# Editing a minibinder against HID1 domain containing b

The surface this binder covers on HID1 domain containing b, a protein from Bilateria, is mostly helical. Leucines and valines make up much of it, with aromatic residues in the adjoining loops and some polar and charged side chains among them. The 70-residue minibinder meets it with two helices and the loop between them.

Target sequence, possibly one domain of the protein: MGSSDSKLNFRKAVIQLTTKTQPVEATEDVFWDQFWADTTITVQDVFALVPAAEIRAVREESPSNLATLCYKAVEKLVQGAESGCPTEREKQVVLNCTHILTRILPYIFEDQDWRGFFWSTVPGAGHAGVSGDGAWSENYV

Starting binder: SEESDEEFLRELAENLVELAEFMEEKYRSGFVDEEVARPVVRQFVEVLEKFGIGEAVDAVLRILRRIRRR

Computed backbone of the complex, before any changes:
């Protein structure tokens, strides 16, 4: 169970995300890591502290930030796969990323105009992505 | 620990299979096309492969094949 300070800090990060009107680049790790670095935040906490209405608000007001959140969560999954998650902390961070994806993906793909959420629209995407950005664009066919 | 490792791999596999099933559902319902759904599902396959979760890899590969490029 997350502590009350942990839940408050996580909730503050969600509020920051919902109020941003400018793109946050994928390289801003201090900001993005707030969504998965605290290993005391449970999947139940993620669902309670990230309301559907606020996910939709980010989609409407700053769609690139919702796409970047998704990209960074996947990037952390890939990084965990590369490292093998030798520590309990790394395991929980990877699981937290899956919790974030489970919470936000339904709202990314409920909008028919989803093209703004692909990796190509994520400011600062590059080196740390899914085996590099080429894996999504080039090996498709 | 060995027990902790097994629990982690089980939960990770369950979560990624569920996410891949979600992407297939959106494809079948017409909300996304294969150009959106396939790369997402393929990334999950690659993660599962690196962790060596063979049963989950097979499950997600079956999902990926059902999301065919036209």

All structures and changes in binding described here come from computation, not measurement. Each mutant is made from the best design so far and compared with it.

## Phe22→Tyr/Arg69→Glu

Phe22→Tyr/Arg69→Glu is predicted to be deleterious. In the binder's first helix, tyrosine lies against target Leu105 and Pro106 just as phenylalanine does, while loop position 69 has no stable contact with either side chain. A hydroxyl may be unwelcome on this nonpolar patch, but the contacts do not show which edit is responsible.

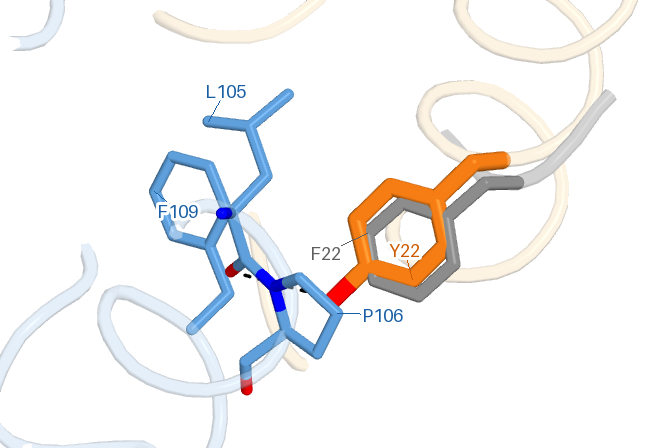
Phe22→Tyr, with the old side chain in gray, the new one in orange, and target Leu105, Pro106 and Phe109 in blue. Throughout, dashed lines are the polar contacts of just the one model drawn; a bond that most other predictions lack is treated as absent in the text.

## Glu11→Met/Leu19→Asp

With Glu11→Met/Leu19→Asp, predicted binding is greatly reduced. Binder Leu19, in the first helix, rests on target Leu101 and Thr102. Aspartate gives up Leu101 and hydrogen-bonds to target His99 and Thr102 as the pose shifts. Methionine at 11, meanwhile, only grazes target Leu95, which the glutamate contacts more fully. Burying a carboxylate is a likely cost, though either edit may contribute.

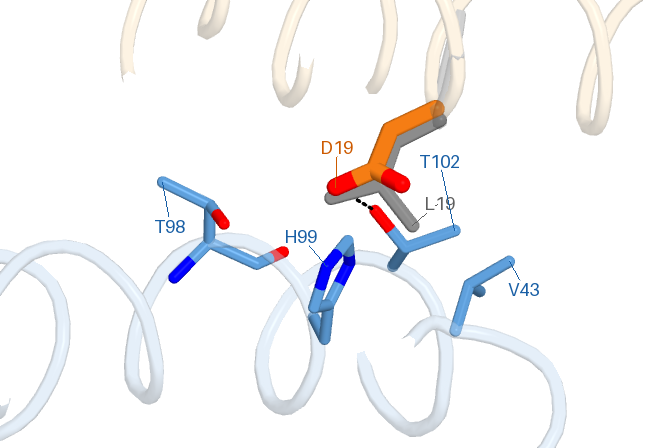
Leu19→Asp near target Thr98, His99 and Thr102, with the old binder superposed on the new pose.

## Arg69→Trp

Arg69→Trp is predicted to be neutral and is not kept. The arginine has no lasting contact with the target, and even the bulky indole only brushes target Asn139. This position seems too peripheral to matter much.

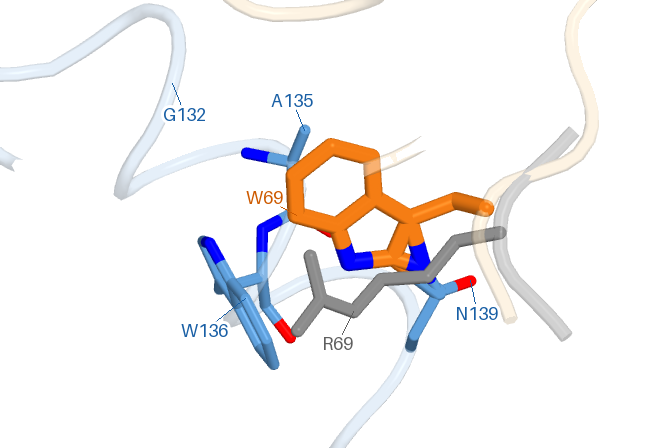
Arg69→Trp near target Trp136 and Asn139, with the old binder superposed on the new pose.

## Glu35→Val/Val47→Phe

The Glu35→Val/Val47→Phe mutant is a much poorer predicted binder. Both edits are in the second helix, where position 35 stays free of the target. Binder Val47 fits against target Leu77, Val78 and Ala81; phenylalanine loses Ala81, and nearby binder Gln43 loses target Val74. The ring is probably too large for this site, although its effect is not isolated.

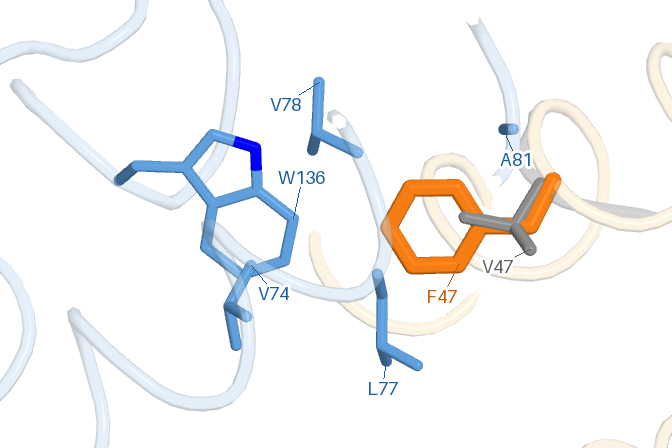
Val47→Phe with target Leu77, Val78 and Ala81.

## Glu11→Ser/Val32→Tyr

Predicted binding is reduced by Glu11→Ser/Val32→Tyr. Serine retains the glutamate's contact with target Leu95, and in the binder's connecting loop tyrosine takes the valine's place against target Phe109. With the same partners before and after, the contacts leave the loss unexplained.

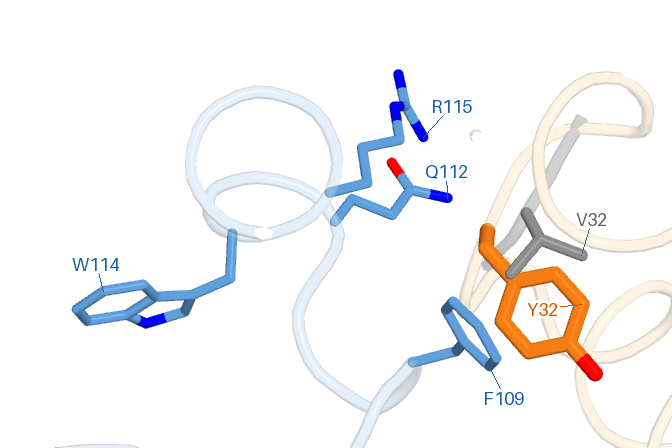
Val32→Tyr beside target Phe109, Gln112, Trp114 and Arg115.

## Met23→Asp/Phe31→Ser

Met23→Asp/Phe31→Ser is predicted to be strongly deleterious. Beforehand, Met23 in the binder's first helix leans on target Phe109, and the binder's loop residue Phe31 skims target Phe109, Glu110 and Gln112. The mutant cannot be placed reliably, so its contacts are unknown. Stripping nonpolar cover from around Phe109 while adding a charge is a plausible cause.

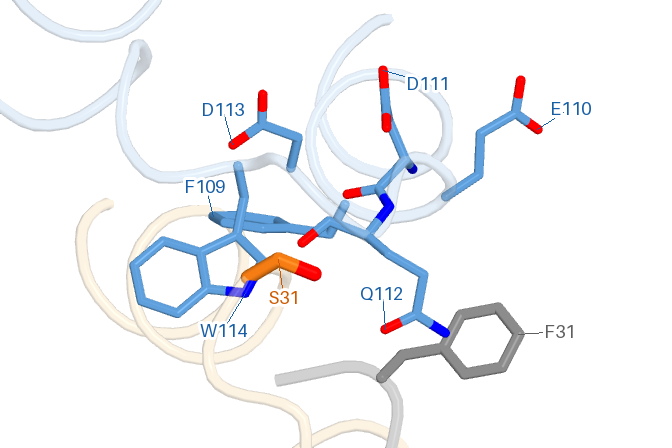
Phe31→Ser near target Phe109, Glu110 and Gln112, with the mutant superposed on the earlier pose.

## Val36→Leu/Phe44→Glu

Val36→Leu/Phe44→Glu gives a far poorer predicted binder. In the unedited second helix, Val36 meets target Phe109 and Phe44 just reaches target Leu77. No trustworthy arrangement of the complex emerges for the mutant. With so little target contact, Phe44 may mainly support the binder's own core, which glutamate would disrupt, but the leucine could also contribute.

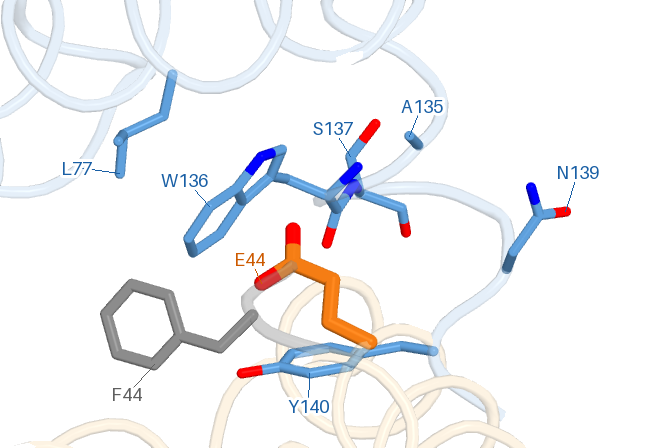
Phe44→Glu near target Leu77, Trp136 and Tyr140, with the mutant superposed on the earlier pose.

## Glu11→Leu/Lys26→Met

Glu11→Leu/Lys26→Met leaves predicted binding essentially unchanged, and neither first-helix edit is kept. Leucine maintains the contact with target Leu95, and methionine settles against target Phe109, which the lysine hardly reaches. Extra hydrophobicity at these two positions apparently brings no net gain.

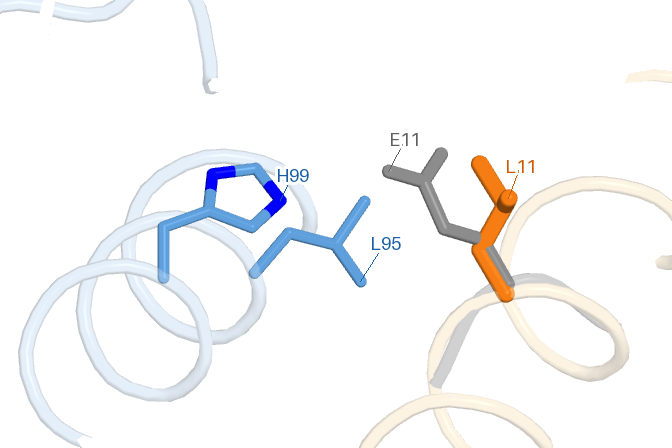
Glu11→Leu with target Leu95 and His99.

## Leu19→Glu

On its own, Leu19→Glu is predicted to be highly deleterious. The leucine's contact with target Leu101 disappears, the glutamate hydrogen-bonds to target Thr98 and Thr102, and the binder shifts. This echoes the aspartate mutant without a second edit to confuse matters. New hydrogen bonds presumably cannot repay the cost of desolvating an acid and losing the leucine's hydrophobic fit.

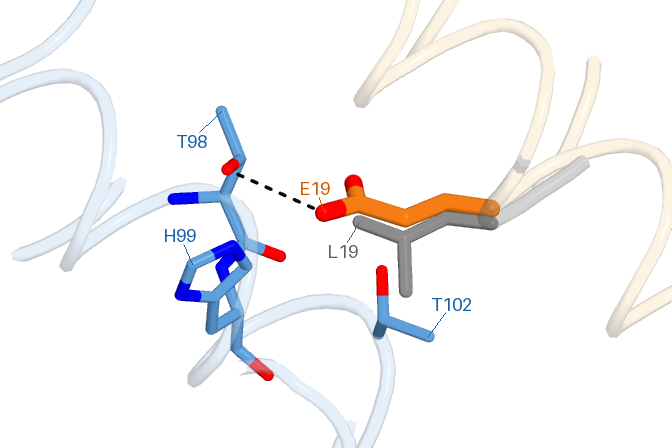
Leu19→Glu near target Thr98, His99 and Thr102, with the old binder superposed on the new pose.

## Phe8→Tyr/Asp33→Asn

Predicted binding is sharply reduced with Phe8→Tyr/Asp33→Asn. Early in the first helix, binder Phe8 nestles among target Cys85, Lys91, Val94 and Leu95. Tyrosine keeps only Lys91 and Leu95, and the hydrogen bond from binder Ser4 to target Glu88 goes. In the loop, the previously free position 33 now grazes target Trp114, to which binder Phe31 gains a backbone hydrogen bond. The losses cluster around position 8, suggesting that the hydroxyl fits poorly there.

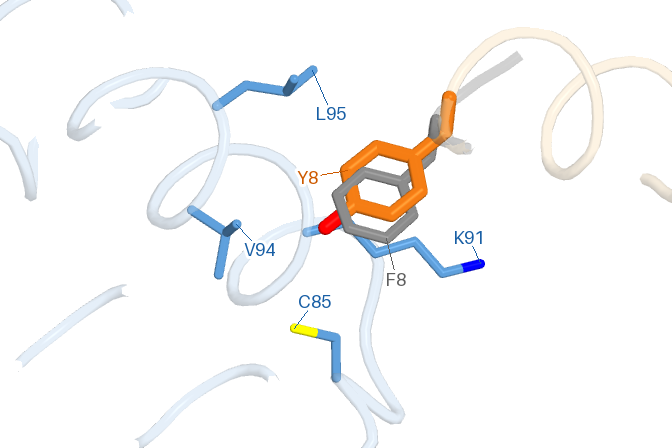
Phe8→Tyr among target Cys85, Lys91, Val94 and Leu95.

## Asp33→Ser

Asp33→Ser is predicted to be beneficial, and this mutant becomes the best design so far. The aspartate has no persistent target partner, and serine makes only glancing contact with target Arg115; elsewhere, binder Lys50 loses its packing against target Glu82. These changes do not explain the gain. Serine may instead alter how the connecting loop sits.

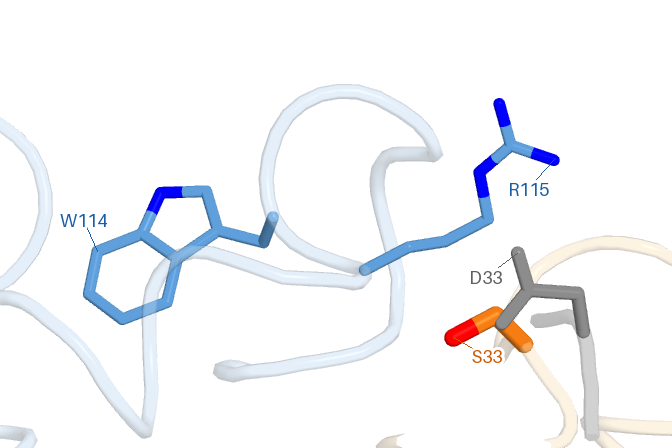
Asp33→Ser beside target Trp114 and Arg115.

## Val36→Thr/Val47→Ala

Added to the Ser33 design, Val36→Thr/Val47→Ala makes a poorer predicted binder. Binder Val36 by now contacts target Phe109, Gly116 and Trp119, whereas threonine meets target Phe118 and Trp119. Alanine at 47 holds target Leu77 but loses Val78 and Ala81. It probably underfills the site that phenylalanine seems to crowd, though the threonine may share the blame.

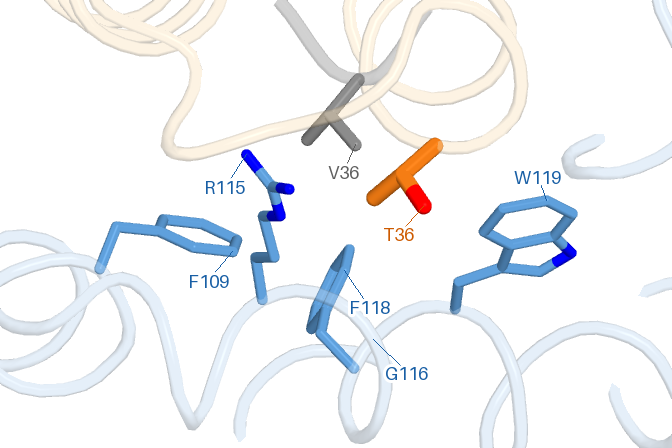
Val36→Thr with target Phe109, Gly116, Phe118 and Trp119.

## Leu12→Met

Leu12→Met greatly reduces predicted binding. The leucine, in the first helix, sits firmly against target Val94, while methionine only skims Val94 and Leu95. Both side chains are hydrophobic and similar in size, so the site appears to depend on leucine's branched shape.

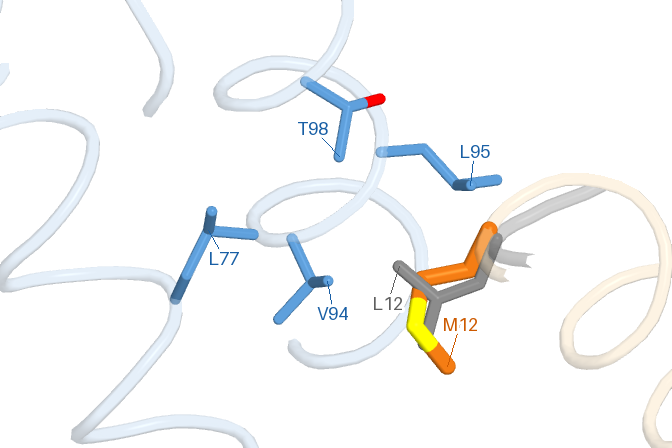
Leu12→Met near target Leu77, Val94, Leu95 and Thr98.

## Asn15→Arg

Asn15→Arg is predicted to be severely deleterious. From the middle of the first helix, the asparagine both touches target Thr98 and hydrogen-bonds to it. Arginine keeps the contact but not the bond. A short, neutral amide seems matched to this threonine in a way that a long, charged side chain is not.

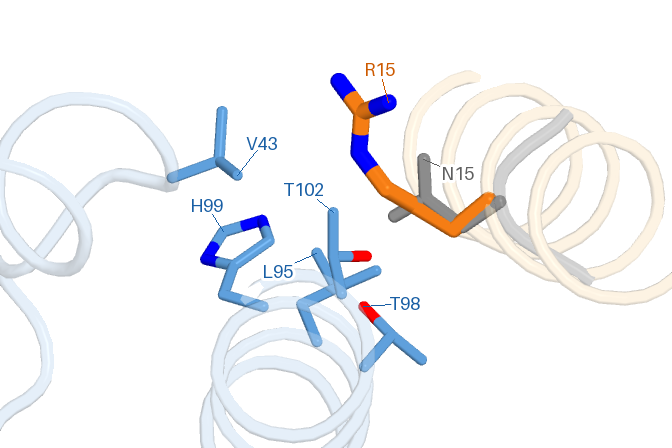
Asn15→Arg with target Leu95, Thr98, His99 and Thr102.

## Phe8→Met/Val47→His

The Phe8→Met/Val47→His mutant is a far poorer predicted binder. It adopts a different pose: position 8 leaves the pocket around target Val94 for target Val43, Gln44 and Phe47, while binder position 47 moves from target Leu77, Val78 and Ala81 to Leu95 and His99, hydrogen-bonding to the latter. Altering two nonpolar anchors together may leave too little to hold the original orientation.

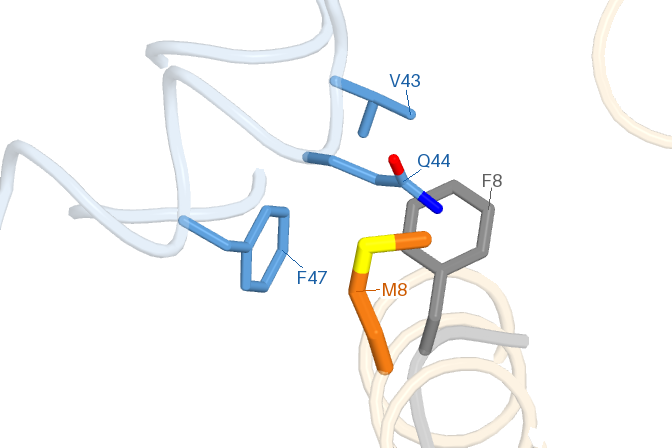
Phe8→Met near target Val43, Gln44 and Phe47, with the old binder superposed on the new pose.

## Val36→Thr/Phe51→Leu

Predicted binding is about the same with Val36→Thr/Phe51→Leu, and the pair is dropped. Threonine keeps target Phe109 but loses Gly116 and Trp119. Further along the second helix, binder Phe51 covers target Gly80, Ala81, Gly84 and Cys85, of which leucine retains Ala81 and Gly84. Since threonine is tolerated here, Val47→Ala looks the likelier cause of the loss in its earlier pairing.

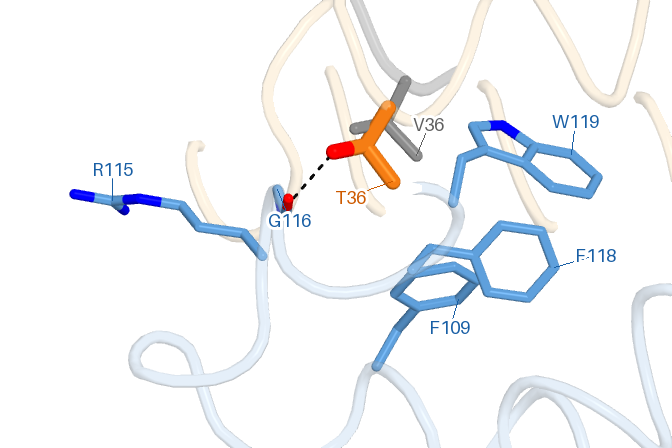
Val36→Thr beside target Phe109, Gly116 and Trp119.

## Leu12→Tyr/Gln43→Val

Leu12→Tyr/Gln43→Val is predicted to be very deleterious. The binder docks differently, with position 12 leaving target Val94 for target Val43, Phe47, His99 and Thr102, and forming a hydrogen bond to His99. Binder position 43, in the second helix, trades target Val74 and Val78 for Val94. Tyrosine may not fit where leucine does, consistent with the methionine result, but the two edits cannot be separated.

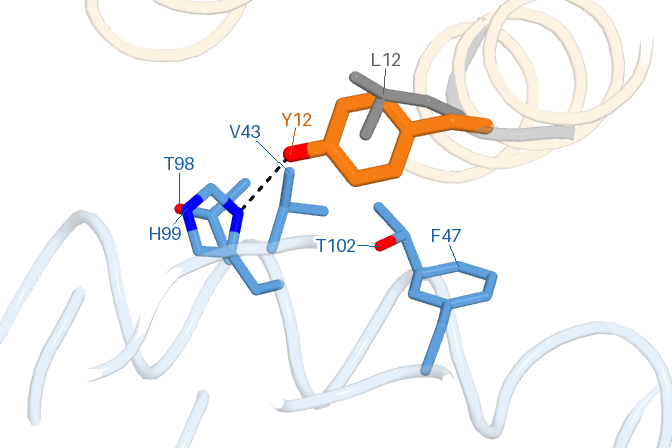
Leu12→Tyr near target Val43, Phe47, His99 and Thr102, with the old binder superposed on the new pose.

## Val40→Leu/Phe51→Tyr

With Val40→Leu/Phe51→Tyr, predicted binding is improved, and both edits join Ser33 in the best design so far. Tyrosine stays against target Ala81 and Gly84, loses Cys85, and hydrogen-bonds to the backbone of Gly80 and Ala81. Earlier in the second helix, Val40 rests on target Trp119 and Trp136, whereas leucine lightly touches target Val74, Leu105 and Trp136. The new hydrogen bonds are an attractive explanation, as small residues leave backbone accessible to a hydroxyl, but neither edit is tested alone.

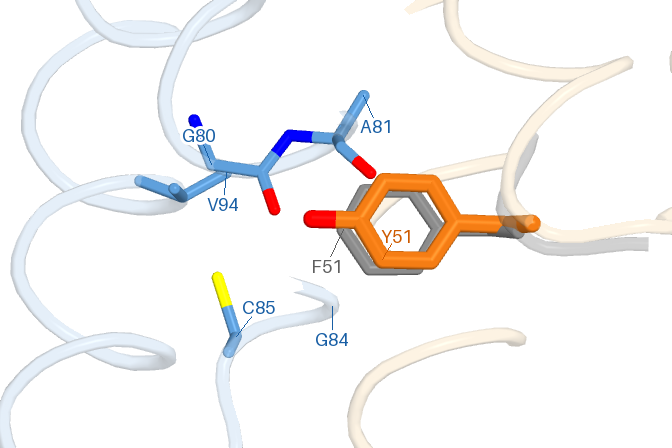
Phe51→Tyr with target Gly80, Ala81, Gly84 and Cys85.

## Lys26→Arg

Lys26→Arg is predicted to be neutral, so the lysine stays. In this design it already lies against target Phe109; arginine does likewise and adds a hydrogen bond to that residue's backbone. Binder Glu11 also gains a hydrogen bond to target His99, while binder Phe44 loses its hold on target Leu77. The gains and the loss may simply cancel.

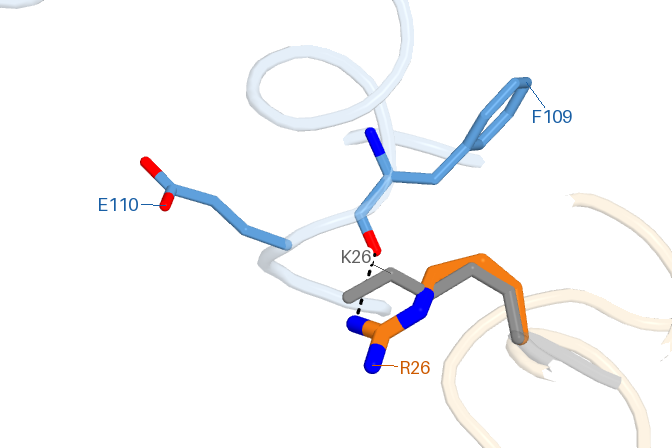
Lys26→Arg beside target Phe109 and Glu110.

## Asp33→Ser/Val40→Leu/Phe51→Tyr and what the target wants

The best design overall carries Asp33→Ser/Val40→Leu/Phe51→Tyr. It is a far better predicted binder than the starting design, and its interface is modelled with confidence.

Final binder: SEESDEEFLRELAENLVELAEFMEEKYRSGFVSEEVARPLVRQFVEVLEKYGIGEAVDAVLRILRRIRRR

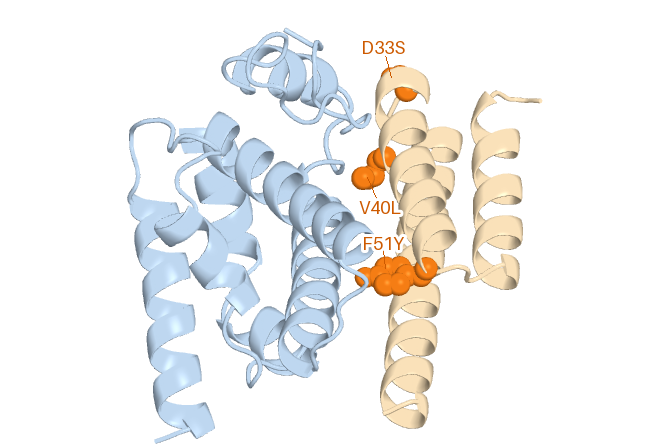
The whole final complex, with the target in pale blue, the binder in pale orange, and the side chains from Asp33→Ser/Val40→Leu/Phe51→Tyr as orange spheres.

Along the binder's first helix, the predictions favor closely fitted side chains: phenylalanine at 8 among target Cys85, Lys91, Val94 and Leu95, leucine at 12 on target Val94, asparagine at 15 hydrogen-bonded to target Thr98, and leucine at 19 on target Leu101 and Thr102. Single edits support the choices at 12, 15 and 19, while the case for 8 rests on paired edits. Further on, binder Phe22 covers target Leu105 and Pro106, and binder Met23, Lys26, Val32 and Val36 give target Phe109 largely nonpolar surroundings.

On the second helix, the predictions favor a medium-sized hydrophobe such as valine at 47, facing target Leu77, Val78 and Ala81, and a tyrosine at 51 that reaches the target backbone, together with leucine at 40. Serine is preferred to aspartate at loop position 33. Binder positions 26 and 69 accept some variation without predicted gain.

The changes to avoid, by these predictions, are acids at binder position 19 and probably at 23 and 44, a much larger or smaller residue at 47, and even conservative-looking swaps at 12 and probably 8. An added hydrogen bond is no guarantee of better predicted binding, and seems most promising where the existing nonpolar fit largely survives.